# Shaping an antibody against UPF0250 protein CUN60_10795

A surface that mixes hydrocarbon, charged groups and exposed backbone poses a chemical problem: a binder must cover it closely while compensating the polar groups that lose their water. Such a site lies across the helices, strands and loops of UPF0250 protein CUN60_10795 from Pseudomonadota, whose sequence here may represent a single domain. Every structure and binding outcome below was computed, and none was measured.

Target sequence: MSENSKMEELLQFPCSFAIKIMGFNHPELIAEVSAIIIKHTEGFNHEKDLQYKLSRAGNYLSITANINATSKAQLDSIYLALNSHPLVKITL

Starting antibody Fv: VH: EVKLEESGGGLVQPGGSMKLSCVASGIDFSRKNFSWVRQSPEKGLEWVAEIFNKYEGLATHYAASVKGRFTISRDDSKSSVYLQMNNLRPEDTGIYYCTTIDKGPHIKYYWGQGTSLTVSS VL: DIVLTQSPASLAVSLGQRATISCRASESVSEGDIDLLNWFQQRPGQPPKLLIYAASRLASGVPARFSGSGSGTDFSLNIHPMEEDDTAMYFCQQTVVETATFGGGTKLEIK

In silico complex, binder last:
Amino acid sequence: MSENSKMEELLQFPCSFAIKIMGFNHPELIAEVSAIIIKHTEGFNHEKDLQYKLSRAGNYLSITANINATSKAQLDSIYLALNSHPLVKITL
Amino acid sequence: EVKLEESGGGLVQPGGSMKLSCVASGIDFSRKNFSWVRQSPEKGLEWVAEIFNKYEGLATHYAASVKGRFTISRDDSKSSVYLQMNNLRPEDTGIYYCTTIDKGPHIKYYWGQGTSLTVSS
Amino acid sequence: DIVLTQSPASLAVSLGQRATISCRASESVSEGDIDLLNWFQQRPGQPPKLLIYAASRLASGVPARFSGSGSGTDFSLNIHPMEEDDTAMYFCQQTVVETATFGGGTKLEIK
């Protein structure tokens, strides 16, 4: 039985949190995703805190953004902003 | 409480035109992206077209089978999405669903009840 | 285009038992660590409803008796225990490419 589906209820802030994003392969994607995250968190450095991998066909980027999550409200704001972006396909 | 209600389907001859409408309620329409998905016994479920919201540039995308013949549009003041279909073919026959999605982390897919289109000579 | 082949085309399962539906993709639907494969339920006379996304994640409001597994090209939907309301068509869908394709469907009913 996985305990990860209950972790959001048990998260103690502040904590490290990994946001997964699949986006369309576009020159501005990384910059746009980084700008959203920086707007809602302190100390985020995309060169250090963001990893990405090109899809096999080259159409998408799979992004992992590691942030210092300070509250549920902060996380919700980040997901809302990411979900509004046309280059973002899915967030996890 | 979210409702997507399609209308405008019917019987049309090959080569004809038809415009479908989708009226949405219970959502923040101006921030949602919308798609049309069709269903037929022969081809099953098939994605047709999508339109992004105005804050994301109203970008549109089409399946290859309909590109050049179909146009998706929206009117945010009427909370409505449209699909203009020109030069219709028998293979366009099916039930057309209007859909919208929340992208995550807990994805929600909303579908209308569908409107039926028959293209028959 | 990525072709999704579902099996079986039709399945009858006794109440309380396990139903297993397969979806095989003609090429991998995995990008990075994400399998871009969804499962939909369509009851007679209703539009499709999302059950599973990203291969194994339950959509909002979907009971835990539904589960998804697999990766790459081979995926399964499990329903356990089978209930009367689960009589429906089930479709897999890939969204790894812009031309999203669906499987041909599996009809599930009570034995």

Residues are numbered sequentially along each chain, without an antibody numbering scheme. Binder residues are labelled VH or VL. Each candidate was built on and compared with the parent, the best design up to that point.

## 1. VH R31Y, VL E31D and VL V96A

This variant was predicted to bind the target worse, and the parent was retained. VH R31, in CDR-H1, had only grazed target S84, while the backbone of VL V96, in CDR-L3, had hydrogen-bonded to target Y60. VL E31, in CDR-L1, had packed against target M22 and S55, with hydrogen bonds and a salt bridge to target R56.

The shorter aspartate may have lacked the reach for these interactions. However, the candidate could not be placed reliably on the target, and no single mutation could be blamed.

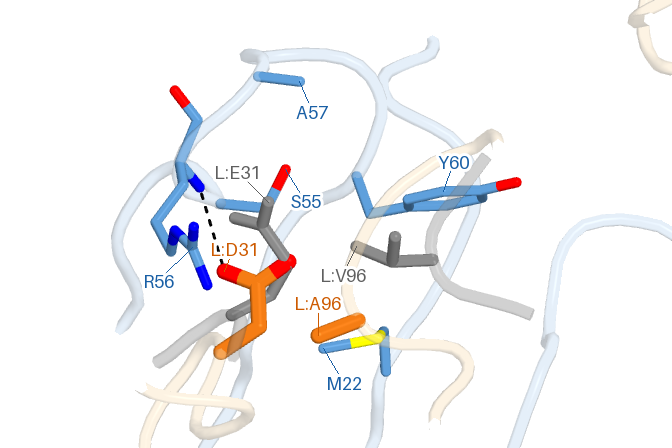
VL E31D and V96A near target M22, S55, R56 and Y60, with old side chains gray, new ones orange and target residues blue. These views use one predicted model apiece and draw its polar contacts as dashes; the text follows the consensus of the predictions, so the two can differ.

## 2. VH R31K, VH P105M and VL R57N

This variant gained predicted affinity and became the parent. The binder shifted on the target. VH K31 now packed against target P86, and VL N57, in CDR-L2, kept only a light touch on target L92, where the arginine had packed. In CDR-H3, proline had rested on target Y79 and L92, whereas VH M105 reached target D76 and L80.

Elsewhere, VH N53 gained a hydrogen bond to the target P86 backbone and VL A54 met target L92, while VH K103 lost bonds to the backbone of target N83 and T91. The gain could not be assigned to any one change.

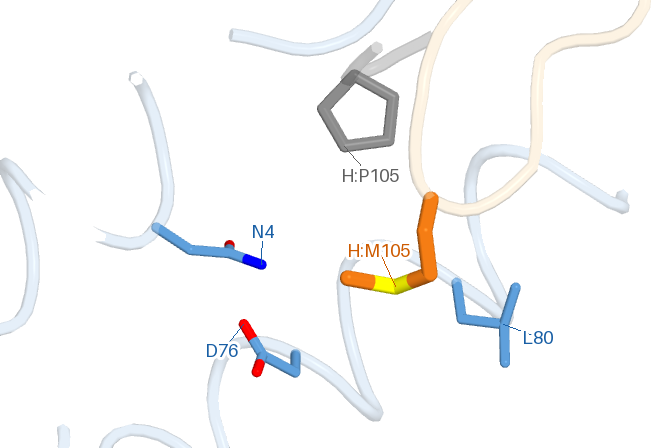
VH P105M near target N4, D76 and L80, with the old binder laid onto the new pose.

## 3. VH F52D, VH N53D and VL Y53T

This variant's predicted affinity decreased sharply, and it was discarded. In CDR-H2, VH F52 had packed against target F24, and VH N53 had bonded to the target P86 backbone. The framework residue VL Y53 had brushed target I90 and L92.

No dependable complex emerged. Losing an aromatic contact and placing adjacent negative charges beside nonpolar residues plausibly contributed.

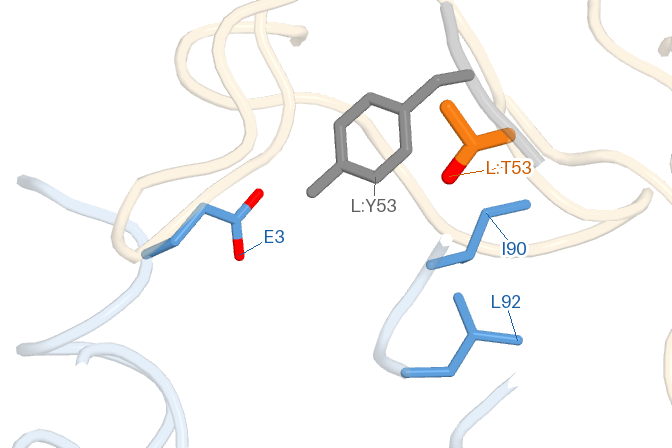
VL Y53T near target E3, I90 and L92.

## 4. VL E27Y, VL E31K and VL Y53F

Following these mutations, the complex showed severely impaired predicted binding, so the parent stayed. VL E27 and VL E31 had both formed salt bridges with target R56. Tyrosine removed one negative charge and lysine reversed the other, probably turning attraction into repulsion. The binding geometry remained unresolved, and the effect of removing the VL Y53 hydroxyl could not be separated out.

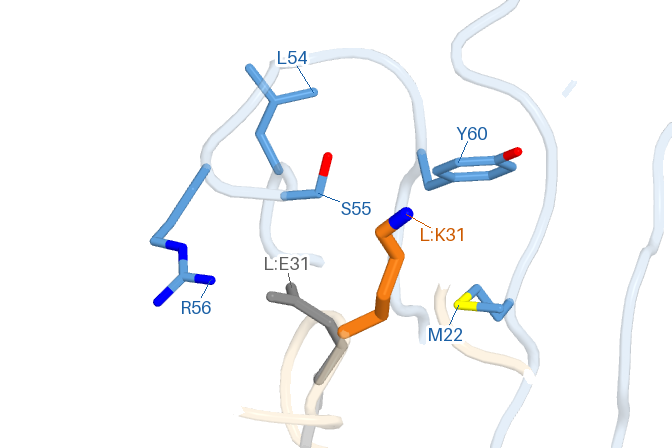
VL E31K near target M22, S55, R56 and Y60.

## 5. VH G104H

Versus the parent, VH G104H was predicted to be about as good a binder, and it was not adopted. The glycine backbone in CDR-H3 had hydrogen-bonded to target N83. Histidine lost that bond and only skimmed target L80 and S84, which suggested that the bond was dispensable.

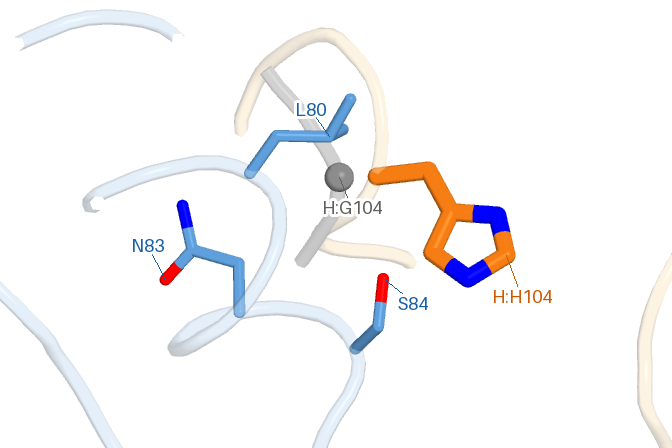
VH G104H near target L80, N83 and S84.

## 6. VL S30T

The VL S30T variant was predicted to bind about as well, leaving the parent in place. This CDR-L1 position bonded to target R56 through its backbone both before and after. Threonine's extra methyl group found no new partner.

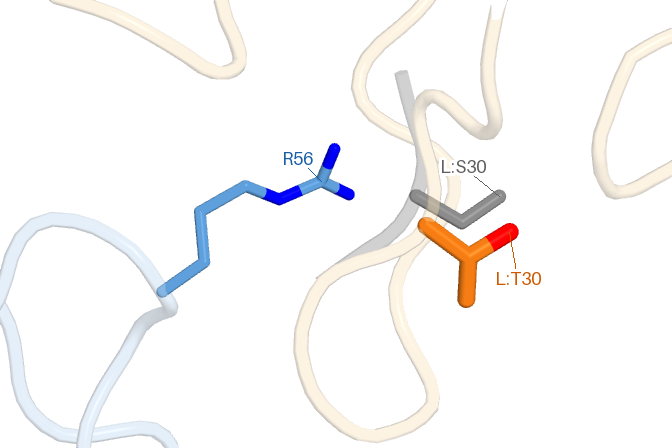
VL S30T beside target R56.

## 7. VH G104P

The VH G104P variant kept its predicted affinity and was not carried forward. The backbone bond to target N83 survived, although VL L36 lost its packing against target I90. Proline has no backbone NH, so the bond presumably used its carbonyl. The loop apparently tolerated a rigid residue here.

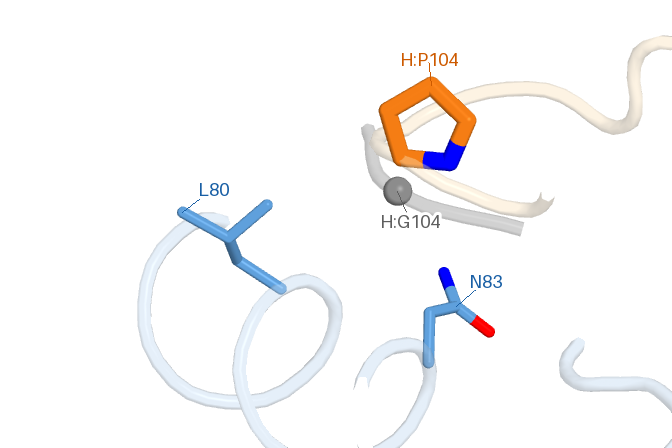
VH G104P near target L80 and N83.

## 8. VL S30Q

The VL S30Q variant's predicted affinity was maintained, and the parent was unchanged. Glutamine preserved the backbone bond to target R56, as threonine had. A contact made by the main chain can be largely indifferent to the side chain.

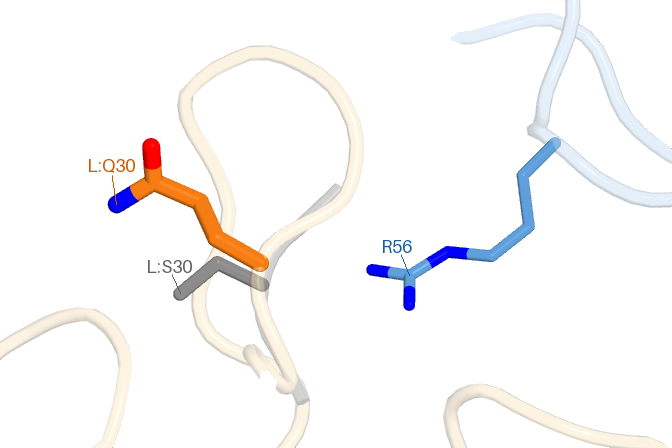
VL S30Q beside target R56.

## 9. VL V29D

Following VL V29D, the complex showed impaired predicted binding, and the mutation was dropped. Both valine and aspartate made only glancing contact with target R56, so the added charge yielded no salt bridge. VL I34 even gained packing against target M22. The contacts did not explain the loss, though valine may have helped support CDR-L1.

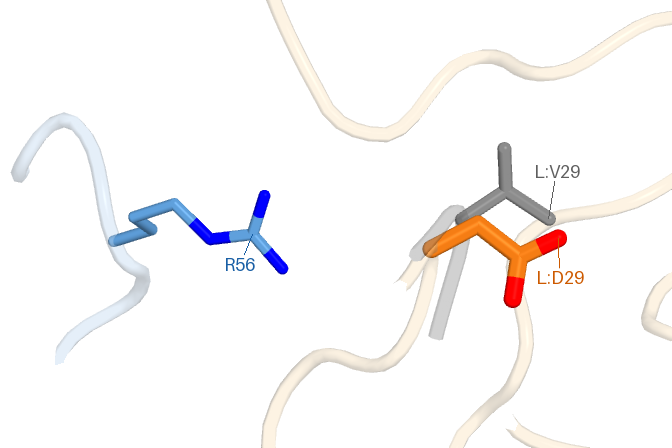
VL V29D beside target R56.

## 10. VL D33S, VL Y53D and VL S60A

Versus the parent, this variant was predicted to be by far the weaker binder, and it was rejected. VL D33, in CDR-L1, had lightly touched target K20, and VL S60, in CDR-L2, had made no consistent contact. VL Y53D put a charge near the hydrophobic target I90 and L92, a possible burial penalty. Without a trustworthy model of the complex, the cause remained uncertain.

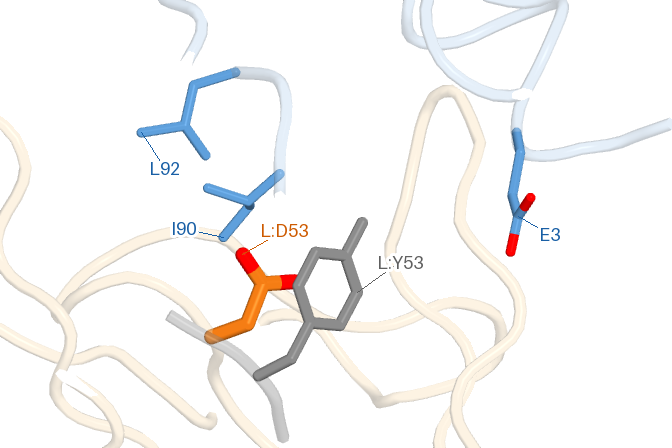
VL Y53D near target E3, I90 and L92.

## 11. VL I34V

The VL I34V variant was predicted to bind worse, so isoleucine stayed. Valine still packed against target L92, but VL L36 lost contact with target I90 and VL S30 lost its bond to target R56. New contacts, from VL Y53 to target I90 and from VH K103 to the target H85 backbone, evidently did not compensate. Removing a single carbon may have unsettled the fit of CDR-L1.

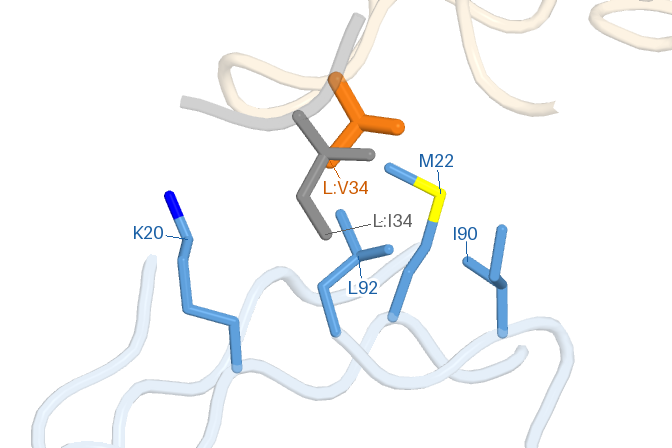
VL I34V near target K20, M22, I90 and L92.

## 12. VH M105E

The VH M105E variant kept its predicted affinity and did not replace the parent. Methionine had packed against target D76 and L80, whereas glutamate only brushed target M1, S2 and L80. Methionine's packing therefore seemed inessential, a caution against crediting it for candidate 2.

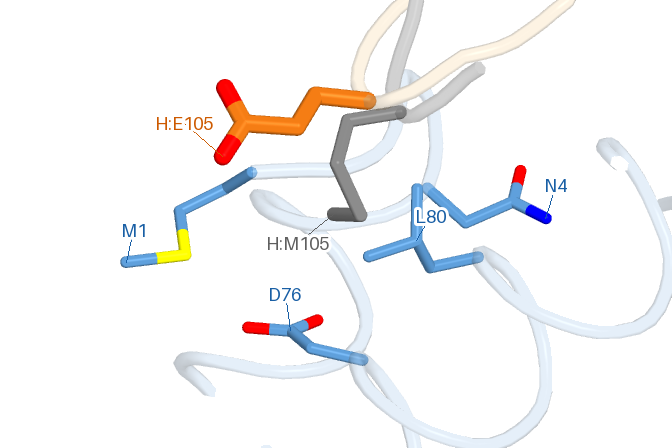
VH M105E near target M1, N4, D76 and L80.

## 13. VH N53D

The VH N53D variant's predicted affinity decreased, and asparagine was kept. Its amide could donate a hydrogen bond to the target P86 backbone carbonyl, which a carboxylate cannot do, and that bond disappeared. Contacts from VH K31 to target P86, VL S30 to target R56 and VL E98 to target N59 also went, although VH K103 gained a bond to the target H85 backbone. This mutation probably accounted for part of the larger loss in candidate 3.

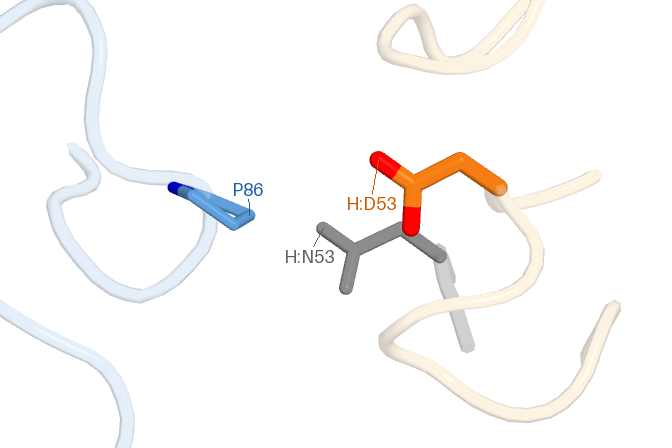
VH N53D beside target P86.

## 14. VH K103L

Following VH K103L, the complex showed greatly improved predicted binding, and this candidate became the parent. In CDR-H3, lysine had packed against target N83, V88 and K89, hydrogen-bonding to target N83 and the target V88 backbone. Leucine gave up those bonds and packed against target N83, V88 and I90.

The likely explanation was that this spot suited hydrocarbon. Lysine's bonds may not have repaid the cost of dehydrating its charge, especially near target K89.

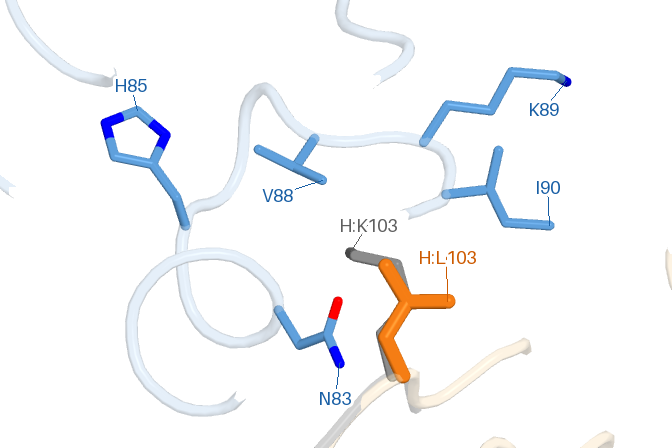
VH K103L near target N83, V88, K89 and I90.

## 15. VH E56L

Versus the parent, VH E56L was predicted to be the stronger binder, and it was adopted. In CDR-H2, glutamate had packed against target F24 without a salt bridge. Leucine kept that contact and added target L87, plausibly a better match for these nonpolar neighbours. VL Y53 also gained packing against target L92, while VL E98 lost packing against target N59.

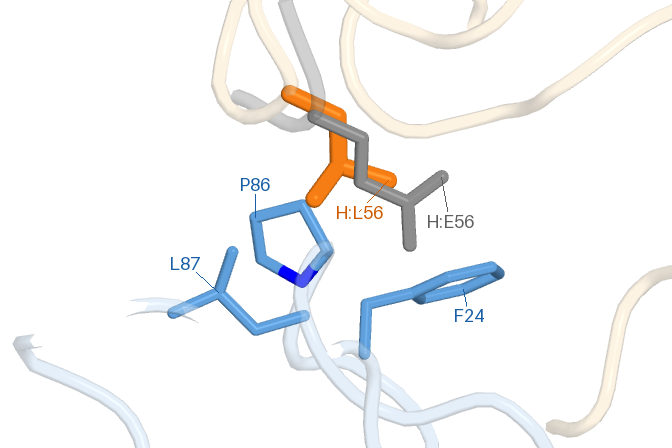
VH E56L near target F24, P86 and L87.

## What the target wants from a binder

The best design carried VH R31K, E56L, K103L and P105M with VL R57N, and was predicted to bind far better than the starting antibody.

Final sequence: VH: EVKLEESGGGLVQPGGSMKLSCVASGIDFSKKNFSWVRQSPEKGLEWVAEIFNKYLGLATHYAASVKGRFTISRDDSKSSVYLQMNNLRPEDTGIYYCTTIDLGMHIKYYWGQGTSLTVSS VL: DIVLTQSPASLAVSLGQRATISCRASESVSEGDIDLLNWFQQRPGQPPKLLIYAASNLASGVPARFSGSGSGTDFSLNIHPMEEDDTAMYFCQQTVVETATFGGGTKLEIK

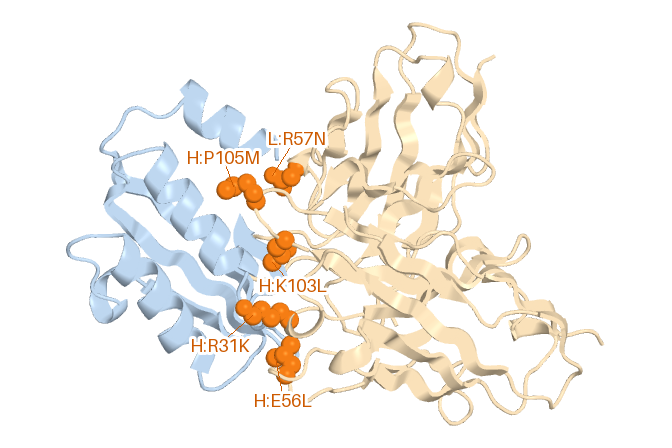
The whole final complex, with the target pale blue, the binder pale orange and side chains that differ from the start as orange spheres.

The predictions favored leucine at VH 103, against target V88 and I90, and at VH 56, against target F24 and L87. They also favored a hydrogen-bond donor at VH 53 for the target P86 backbone, isoleucine over valine at VL 34 beside target M22 and L92, and valine over aspartate at VL 29. Keeping VL E31 paired with target R56, VH F52 against target F24 and VL Y53 against target L92 looked prudent, although these were changed only in combinations.

VH 104, VH 105 and VL 30 tolerated the substitutions tried, without a predicted gain. Overall, the models argued against placing charges on the target's hydrophobic patches, removing the acidic partners of target R56, or preserving a hydrogen bond where a nonpolar side chain fitted better.